Designing a minibinder against Ferrimonas TusB

A tryptophan closes the chain of TusB, a sulfurtransferase complex subunit from Ferrimonas, and marks one end of the site considered here. The site runs back from it along a short strand and a glutamine-rich loop to a helix with aromatic and aliphatic side chains, taking in parts of neighboring strands. The binder is a helical minibinder of 94 residues.

Target sequence: MSSLASLPTLHTLSQICANPDALMQQLRYRNNGDPVLLLQDAVLMAQQPRFSDSLNQLQLYILNDDLVARGVTIAPNVNATIIDYSQFVQLTLNTQQQVAW

Starting binder sequence: SRRLEEEKNAIAIYKDIIERYFAENPPDEDTAPARRNLRFYLEFAEKNLRVIEELEEKEERGEMSEEDREFLELLYKNLDVIEERIERALAALQ

Predicted structure:
């Protein structure tokens, strides 16, 4: 087995999904251990309680710059790691590839 | 710095290649993943270059910490990875 197959894939979302089922459908090809990163308008899902249960199924990261730019407060029951740009760079470097949805 | 300018030029070349490809080729289901990845990595590279520029301005002011120097090295490493991933995505379009 290739050592490249052992590194996770970073999945990024830049747009709001229509509903939680659409979110999980978009991410259906992710493997366990694959991080998911919310960027740009996708961060708005984290403030909406209807997404909380679905978001909590993910190894979730959210870029702080995009939260600040949109004035978003994450819903209190969302389990996410808020990252800055340096941590975003590190997250990408620790993956074999990235898939943008 | 000269290093920063070289990287800006490299990214500008990739941007021209990618934008020309998008203008000449309509999107389709088979190329959609590679196209999304190309757009992501161009945006990531451009942001990466702006952060490098800010750190090098900090260096010119004599304000660069050791942590800043380590981050600057990481950012240049990240540009190399971004370029490799752009090349991979472009190859998938061939």
């Amino acid at each position: 087995m290739s050592s490249l197959a052992s590194l996770p894939t970073l999945h990024t979302l830049s747009q709001i999904c229509a509903n939680p089922d659409a979110l999980m459908q978009q991410l259906r090809y992710r493997n366990n251990g694959d991080p998911v990163l919310l960027l740009q308008d996708a961060v708005l899902m984290a403030q909406q309680p209807r997404f909380s249960d679905s978001l909590n199924q993910l190894q979730l990261y959210i870029l702080n710059d995009d939260l600040v730019a949109r004035g978003v407060t994450i819903a209190p029951n969302v389990n996410a790691t808020i990252i800055d740009y340096s941590q975003f760079v590190q997250l990408t470097l620790n993956t074999q590839q990235q898939v943008a949805w | 710095s000269r290093r920063l300018e070289e990287e800006k030029n490299a990214i500008a070349i990739y941007k021209d290649i990618i934008e020309r490809y998008f203008a000449e080729n309509p999107p389709d289901e088979d190329t959609a993943p590679a196209r999304r990845n190309l757009r992501f990595y161009l945006e990531f590279a451009e942001k990466n270059l702006r952060v490098i520029e800010e750190l090098e301005e900090k260096e010119e002011r004599g304000e660069m910490s050791e942590e800043d120097r380590e981050f600057l090295e990481l950012l240049y490493k990240n540009l190399d990875v971004i370029e490799e991933r752009i090349e991979r995505a472009l190859a998938a379009l061939q």

All structures and outcomes described here are computed predictions of the interface, not measurements.

The binder meets the target with its second and third helices. From the second, Arg36 and Asn37 hydrogen bond to the backbone of target Ala100, while Phe40 and Phe44 lie side by side against target Phe88 and its neighbors. The third covers target Val89 and Leu93 and reaches the loop with Arg85 and Arg88. Each step applies one or more changes to the binder and compares the result with the working design, the best so far.

The first step combines F40L and R88E, and the variant's predicted engagement with the target fades sharply. Binder Phe40 lies among target Thr12, Leu39, Phe88 and Gln98. Leucine keeps Thr12 but otherwise shifts to Val99 and Ala100, and the binder's neighboring Phe44 loses target Tyr85, Val89 and Thr92. Glu88, meanwhile, gives up the arginine's hydrogen bond to the backbone of target Gln96. Either change could contribute, and neither is kept.

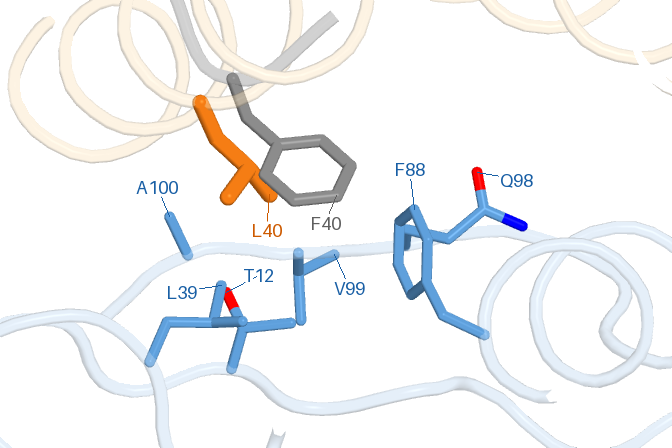
F40L, with the old side chain in gray, the new one in orange, and target residues including Thr12, Leu39, Phe88 and Gln98 in blue. Only one of the repeated predictions is pictured each time, with dashes for its possible hydrogen bonds; only those that persist from model to model count as bonds in the text.

With N37Y in place, the binder is predicted to fall far short of the working design. Asn37 uses its small amide to hydrogen bond to the backbone of target Ala100. The tyrosine variant cannot be placed reliably on the target, so its contacts are unknown. A bulky ring may simply not fit this close to the strand. Asn37 stays.

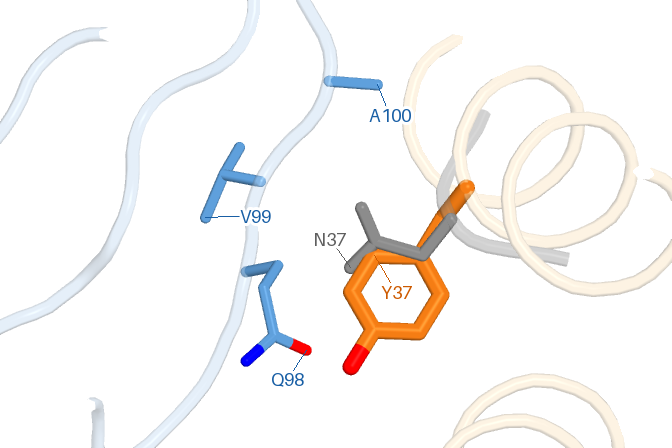
N37Y beside target Gln98, Val99 and Ala100.

The short version for F40Y with L75I: binding is predicted to be worse. Tyr40 hydrogen bonds to target Gln98 and touches Thr12 and Ala100, but leaves Leu39 and Phe88. Binder Leu75 only grazes target Tyr85 and Val89, and isoleucine makes no lasting contact. The binder gains hydrogen bonds to Gln98 from Tyr41 and Arg85 but loses those to target Tyr85 and Thr92. A hydroxyl may suit the greasy recess poorly, though the changes are not separated. Both are dropped.

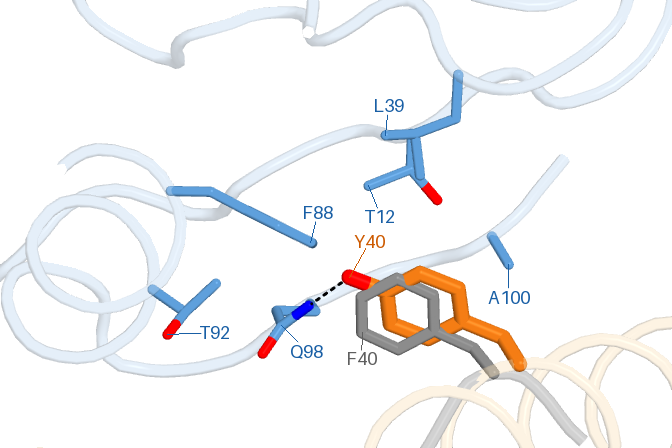
F40Y among target Thr12, Leu39, Phe88, Gln98 and Ala100.

Put simply, R36E makes the modelled binder stick less tightly. Arg36 lies along target Ala100 and Trp101 and hydrogen bonds to the Ala100 backbone, whereas glutamate only brushes Ala100. It is shorter, cannot donate a hydrogen bond, and brings negative charge near the end of the target chain, any of which could explain the decline. Arg36 is retained.

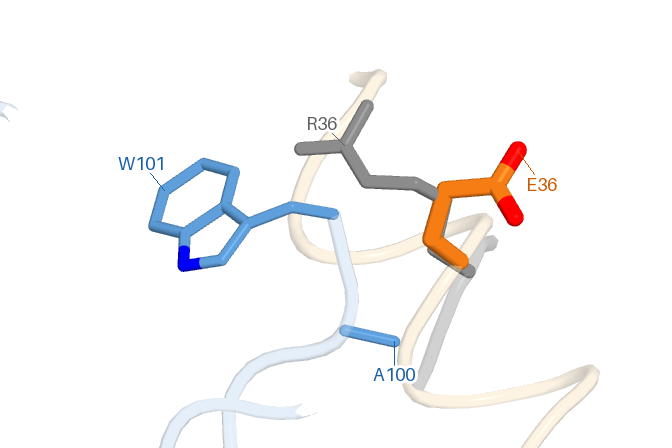
R36E next to target Ala100 and Trp101.

The next step is F40L alone, and predicted engagement falls steeply. Leucine gives up all of the ring's partners and rests only against target Ala100. Binder Phe44 again moves toward target Leu39 and away from Tyr85, Val89 and Thr92. This change is therefore enough for a large loss without R88E. The flat ring apparently fills the recess and keeps its neighbor in position, which a smaller hydrophobic group cannot do. Phe40 remains.

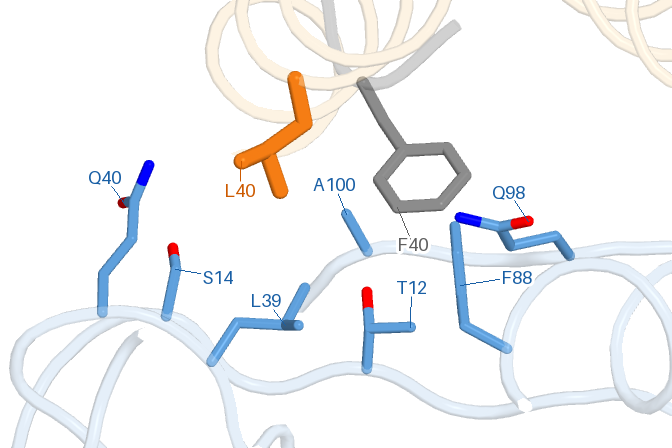
F40L with target Thr12, Leu39, Phe88, Gln98 and Ala100 around it.

With F44S and N78T together, the binder is expected to do far worse than the working design. Binder Phe44 spans target Tyr85, Phe88, Val89 and Thr92, and binder Asn78 sits against Val89 and Leu93. The variant has no dependable modelled position. Trading a large ring for serine plausibly strips much of the cover from the target helix, but threonine's share is unknown. The pair is discarded.

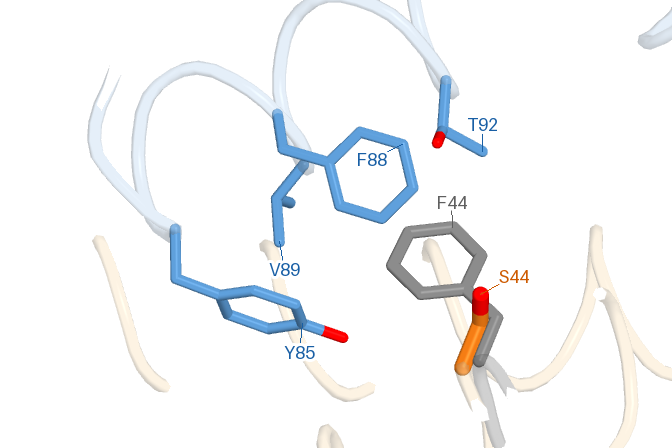
F44S facing target Tyr85, Phe88, Val89 and Thr92.

For N37E, the short version is much worse predicted binding. Glutamate loses the hydrogen bond to the backbone of target Ala100 and merely skims Gln98, Val99 and Ala100. Binder Arg85 also loses its bond to the target Thr92 backbone. Taken with N37Y, this suggests that the position needs a compact, neutral amide that can sit close to the strand. Asparagine is kept.

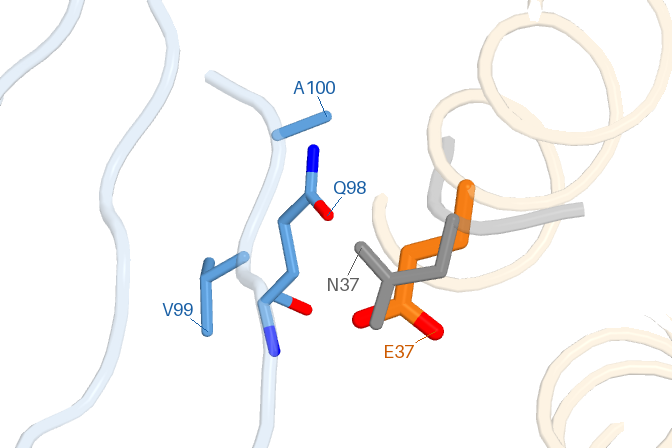
N37E alongside target Gln98, Val99 and Ala100.

Put simply, V51Q leaves the modelled binder sticking about as before. Valine and glutamine both lean against target Tyr85, and binder Phe40 picks up a contact with target Ala100. This edge of the interface seems to accept a polar side chain as readily as a small hydrophobic one. With no clear gain, Val51 stays.

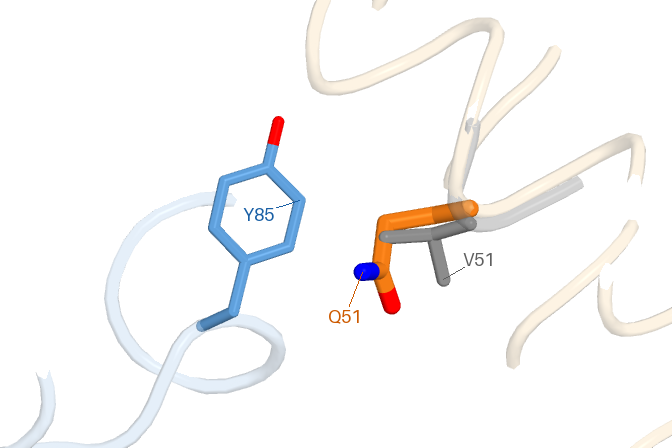
V51Q beside target Tyr85.

The R88K variant's predicted engagement remains about steady. Lysine preserves the positive charge but loses the hydrogen bond to the backbone of target Gln96 and finds no regular partner. Binder Phe40 again gains target Ala100. The lost bond seems to be worth little, perhaps because water can readily replace it at the rim. The working design keeps arginine.

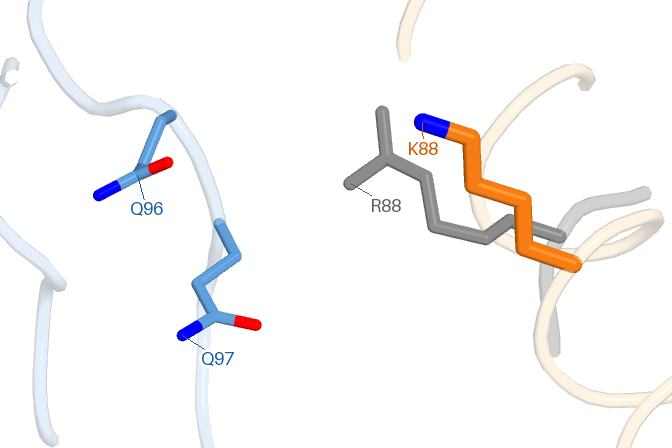
R88K near target Gln96 and Gln97.

With F40G and Y41H in place, the binder is predicted to trail the working design by a wide margin. Glycine leaves the recess around target Thr12, Leu39 and Phe88 without a side chain, while His41 touches target Gln98 as tyrosine does. Binder Arg36 loses its hold on target Ala100, and Phe44 trades target Val89 for Gln98. The result fits the earlier losses at position 40, although histidine's effect is not isolated. Neither change is carried forward.

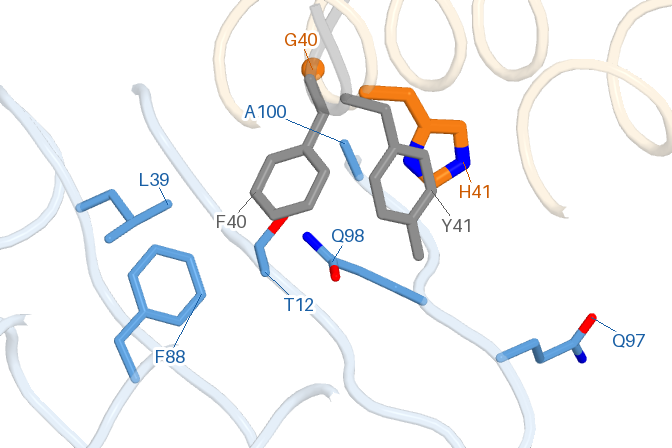
F40G and Y41H with target Thr12, Leu39, Phe88, Gln98 and Ala100.

In short, F44V gives worse predicted binding. Valine still reaches target Phe88 but no longer Tyr85, Val89 or Thr92, and the backbone of binder Asn48 loses its hydrogen bond to Tyr85. New bonds from the binder to the backbone of target Gln96 and Gln98 do not make up the difference. Valine is probably too small to span this face of the helix. Phe44 stays.

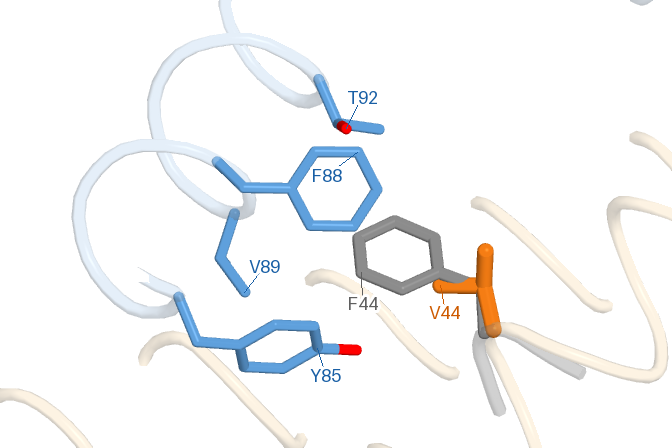
F44V opposite target Tyr85, Phe88, Val89 and Thr92.

Put simply, P33L makes the modelled binder stick more tightly. Pro33, early in the second helix, has no consistent contact with the target, whereas leucine reaches target Val99 and Trp101. Covering these hydrophobic side chains probably explains the gain. The interface also shifts: binder Phe40 exchanges target Phe88 for Ala100, Tyr41 bonds to the target Gln98 backbone, and target Val89 meets binder Phe71 instead of Phe44 and Leu74. P33L becomes part of the working design.

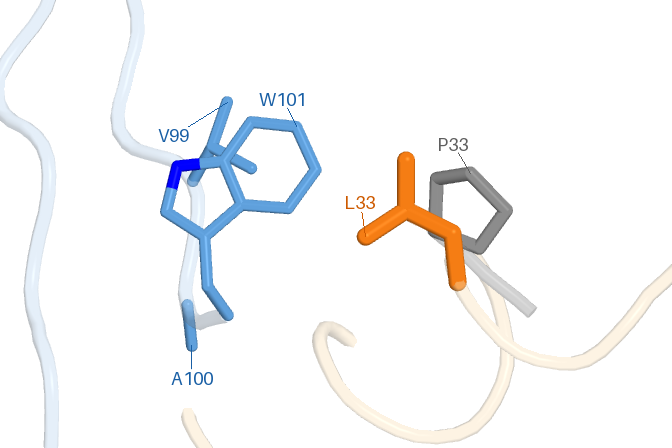
P33L beside target Val99, Ala100 and Trp101.

The R88N variant, made with Leu33 present, shows roughly unchanged predicted engagement. In the current working design, binder Arg88 only grazes target Gln96 and Gln97, and asparagine has no stable contact. As with lysine, little seems to depend on this side chain, and here even its charge appears dispensable. The change is not adopted.

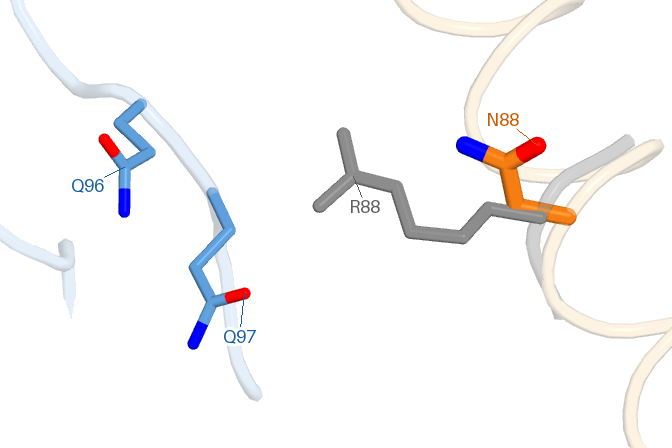
R88N near target Gln96 and Gln97.

With K47F and R85Q in place, the binder is expected to underperform the working design. Phe47 lies against target Tyr85, as the lysine does. Arg85 hydrogen bonds to the backbone of target Thr95 and rests along Gln97, while the shorter glutamine only skirts Gln96, Gln97 and Gln98. Binder Phe40 also loses target Gln98, and Val81 loses target Leu93. Weaker anchoring in the loop is a plausible cause, but the ring at 47 could contribute. Both changes are set aside.

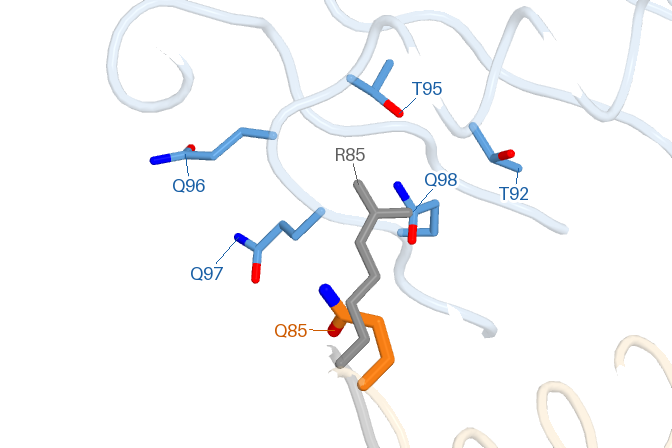
R85Q with target Thr92, Thr95, Gln96, Gln97 and Gln98.

The short version for N48F: much worse binding is predicted. Binder Asn48 hydrogen bonds to target Tyr85 through its own backbone, which phenylalanine could in principle also do. Yet no trustworthy arrangement of the complex emerges, so contacts cannot explain the loss. Crowding by the large ring is one possibility. Asn48 is retained.

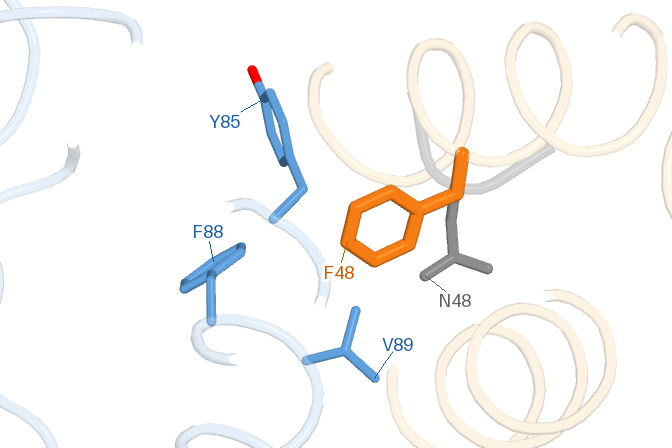
N48F close to target Tyr85, Phe88 and Val89.

Put simply, N37E with F44L makes the modelled binder stick far less tightly. Glu37 again lacks the bond to the backbone of target Ala100 and only brushes Gln97 and Gln98. Leu44 keeps target Tyr85 and Phe88 but loses Thr92. Because N37E alone causes a large loss in the starting design, this step says little about leucine at 44. Neither is kept.

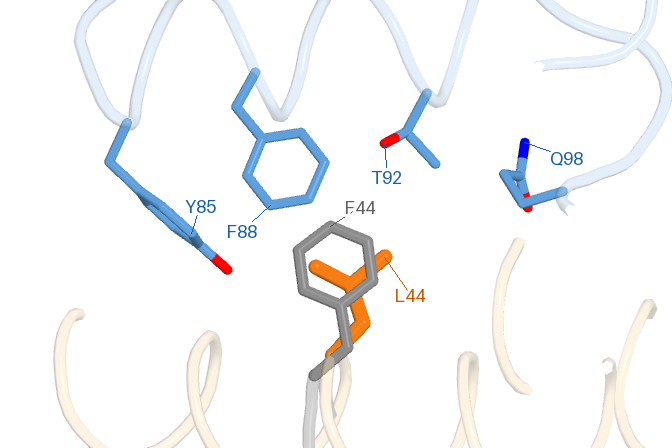
F44L among target Tyr85, Phe88, Thr92 and Gln98.

For the variant with F44W and K47L, predicted engagement weakens greatly. Trp44 touches target Phe88 and Thr92 but loses Tyr85, which Leu47 contacts in place of lysine. On the binder's third helix, Val81 parts from target Leu93 and Arg85 loses its bond to the target Thr95 backbone. The larger ring may push the surfaces apart, though neither change is tested alone. The working design is unaltered.

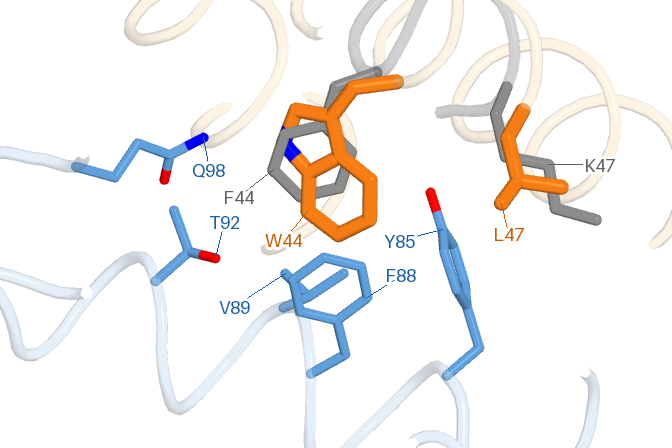
F44W and K47L with target Tyr85, Phe88, Val89 and Thr92.

With Y41L and N78L in place, the binder is predicted to outbind the working design. Leu41 stays against target Gln98 but loses the tyrosine's hydrogen bond to its backbone. Leu78 keeps the asparagine's contacts with target Val89 and Leu93 and adds Thr92. Binder Phe40 regains target Phe88, and Asn48 adds a side-chain hydrogen bond to target Tyr85. Leucine plausibly suits the greasy helix face better than an amide, but the credit belongs to the pair. Both changes are carried forward.

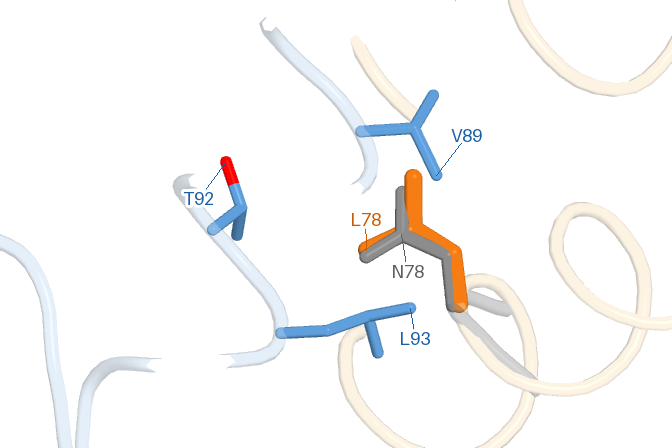
N78L against target Val89, Thr92 and Leu93.

The best design overall carries P33L, Y41L and N78L. It is predicted to bind far better than the starting design, and its interface is modelled with confidence.

Final binder sequence: SRRLEEEKNAIAIYKDIIERYFAENPPDEDTALARRNLRFLLEFAEKNLRVIEELEEKEERGEMSEEDREFLELLYKLLDVIEERIERALAALQ

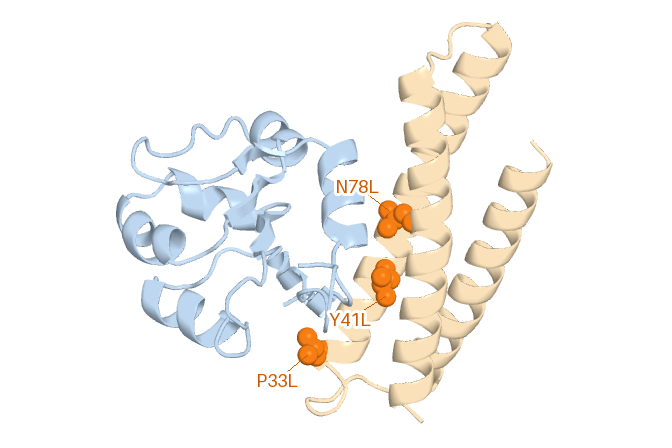
The whole final complex, with the target in pale blue, the binder in pale orange, and side chains that differ from the start as orange spheres.

For this target, the predictions favor a hydrophobic center built on the binder's Phe40 and Phe44, the first by target Thr12, Phe88 and Gln98, the second across Tyr85, Phe88 and Thr92. Every variant that replaces either ring fares worse, with the clearest evidence coming from leucine at 40 and valine at 44. They also favor leucine at binder position 33 to cover target Val99 and Trp101, and the pairing of Leu41, by target Gln98, with Leu78, over Val89, Thr92 and Leu93.

Around that center, the predictions favor polar side chains that fit closely: Arg36 and Asn37 at the backbone of target Ala100, Asn48 beside Tyr85 and, less certainly, Arg85 at the loop around Thr95. Binder positions 51 and 88 tolerate the polar replacements tried singly. The changes to avoid are glutamate at 36 or 37, bulky rings at 37 or 48, and shrinking either central phenylalanine.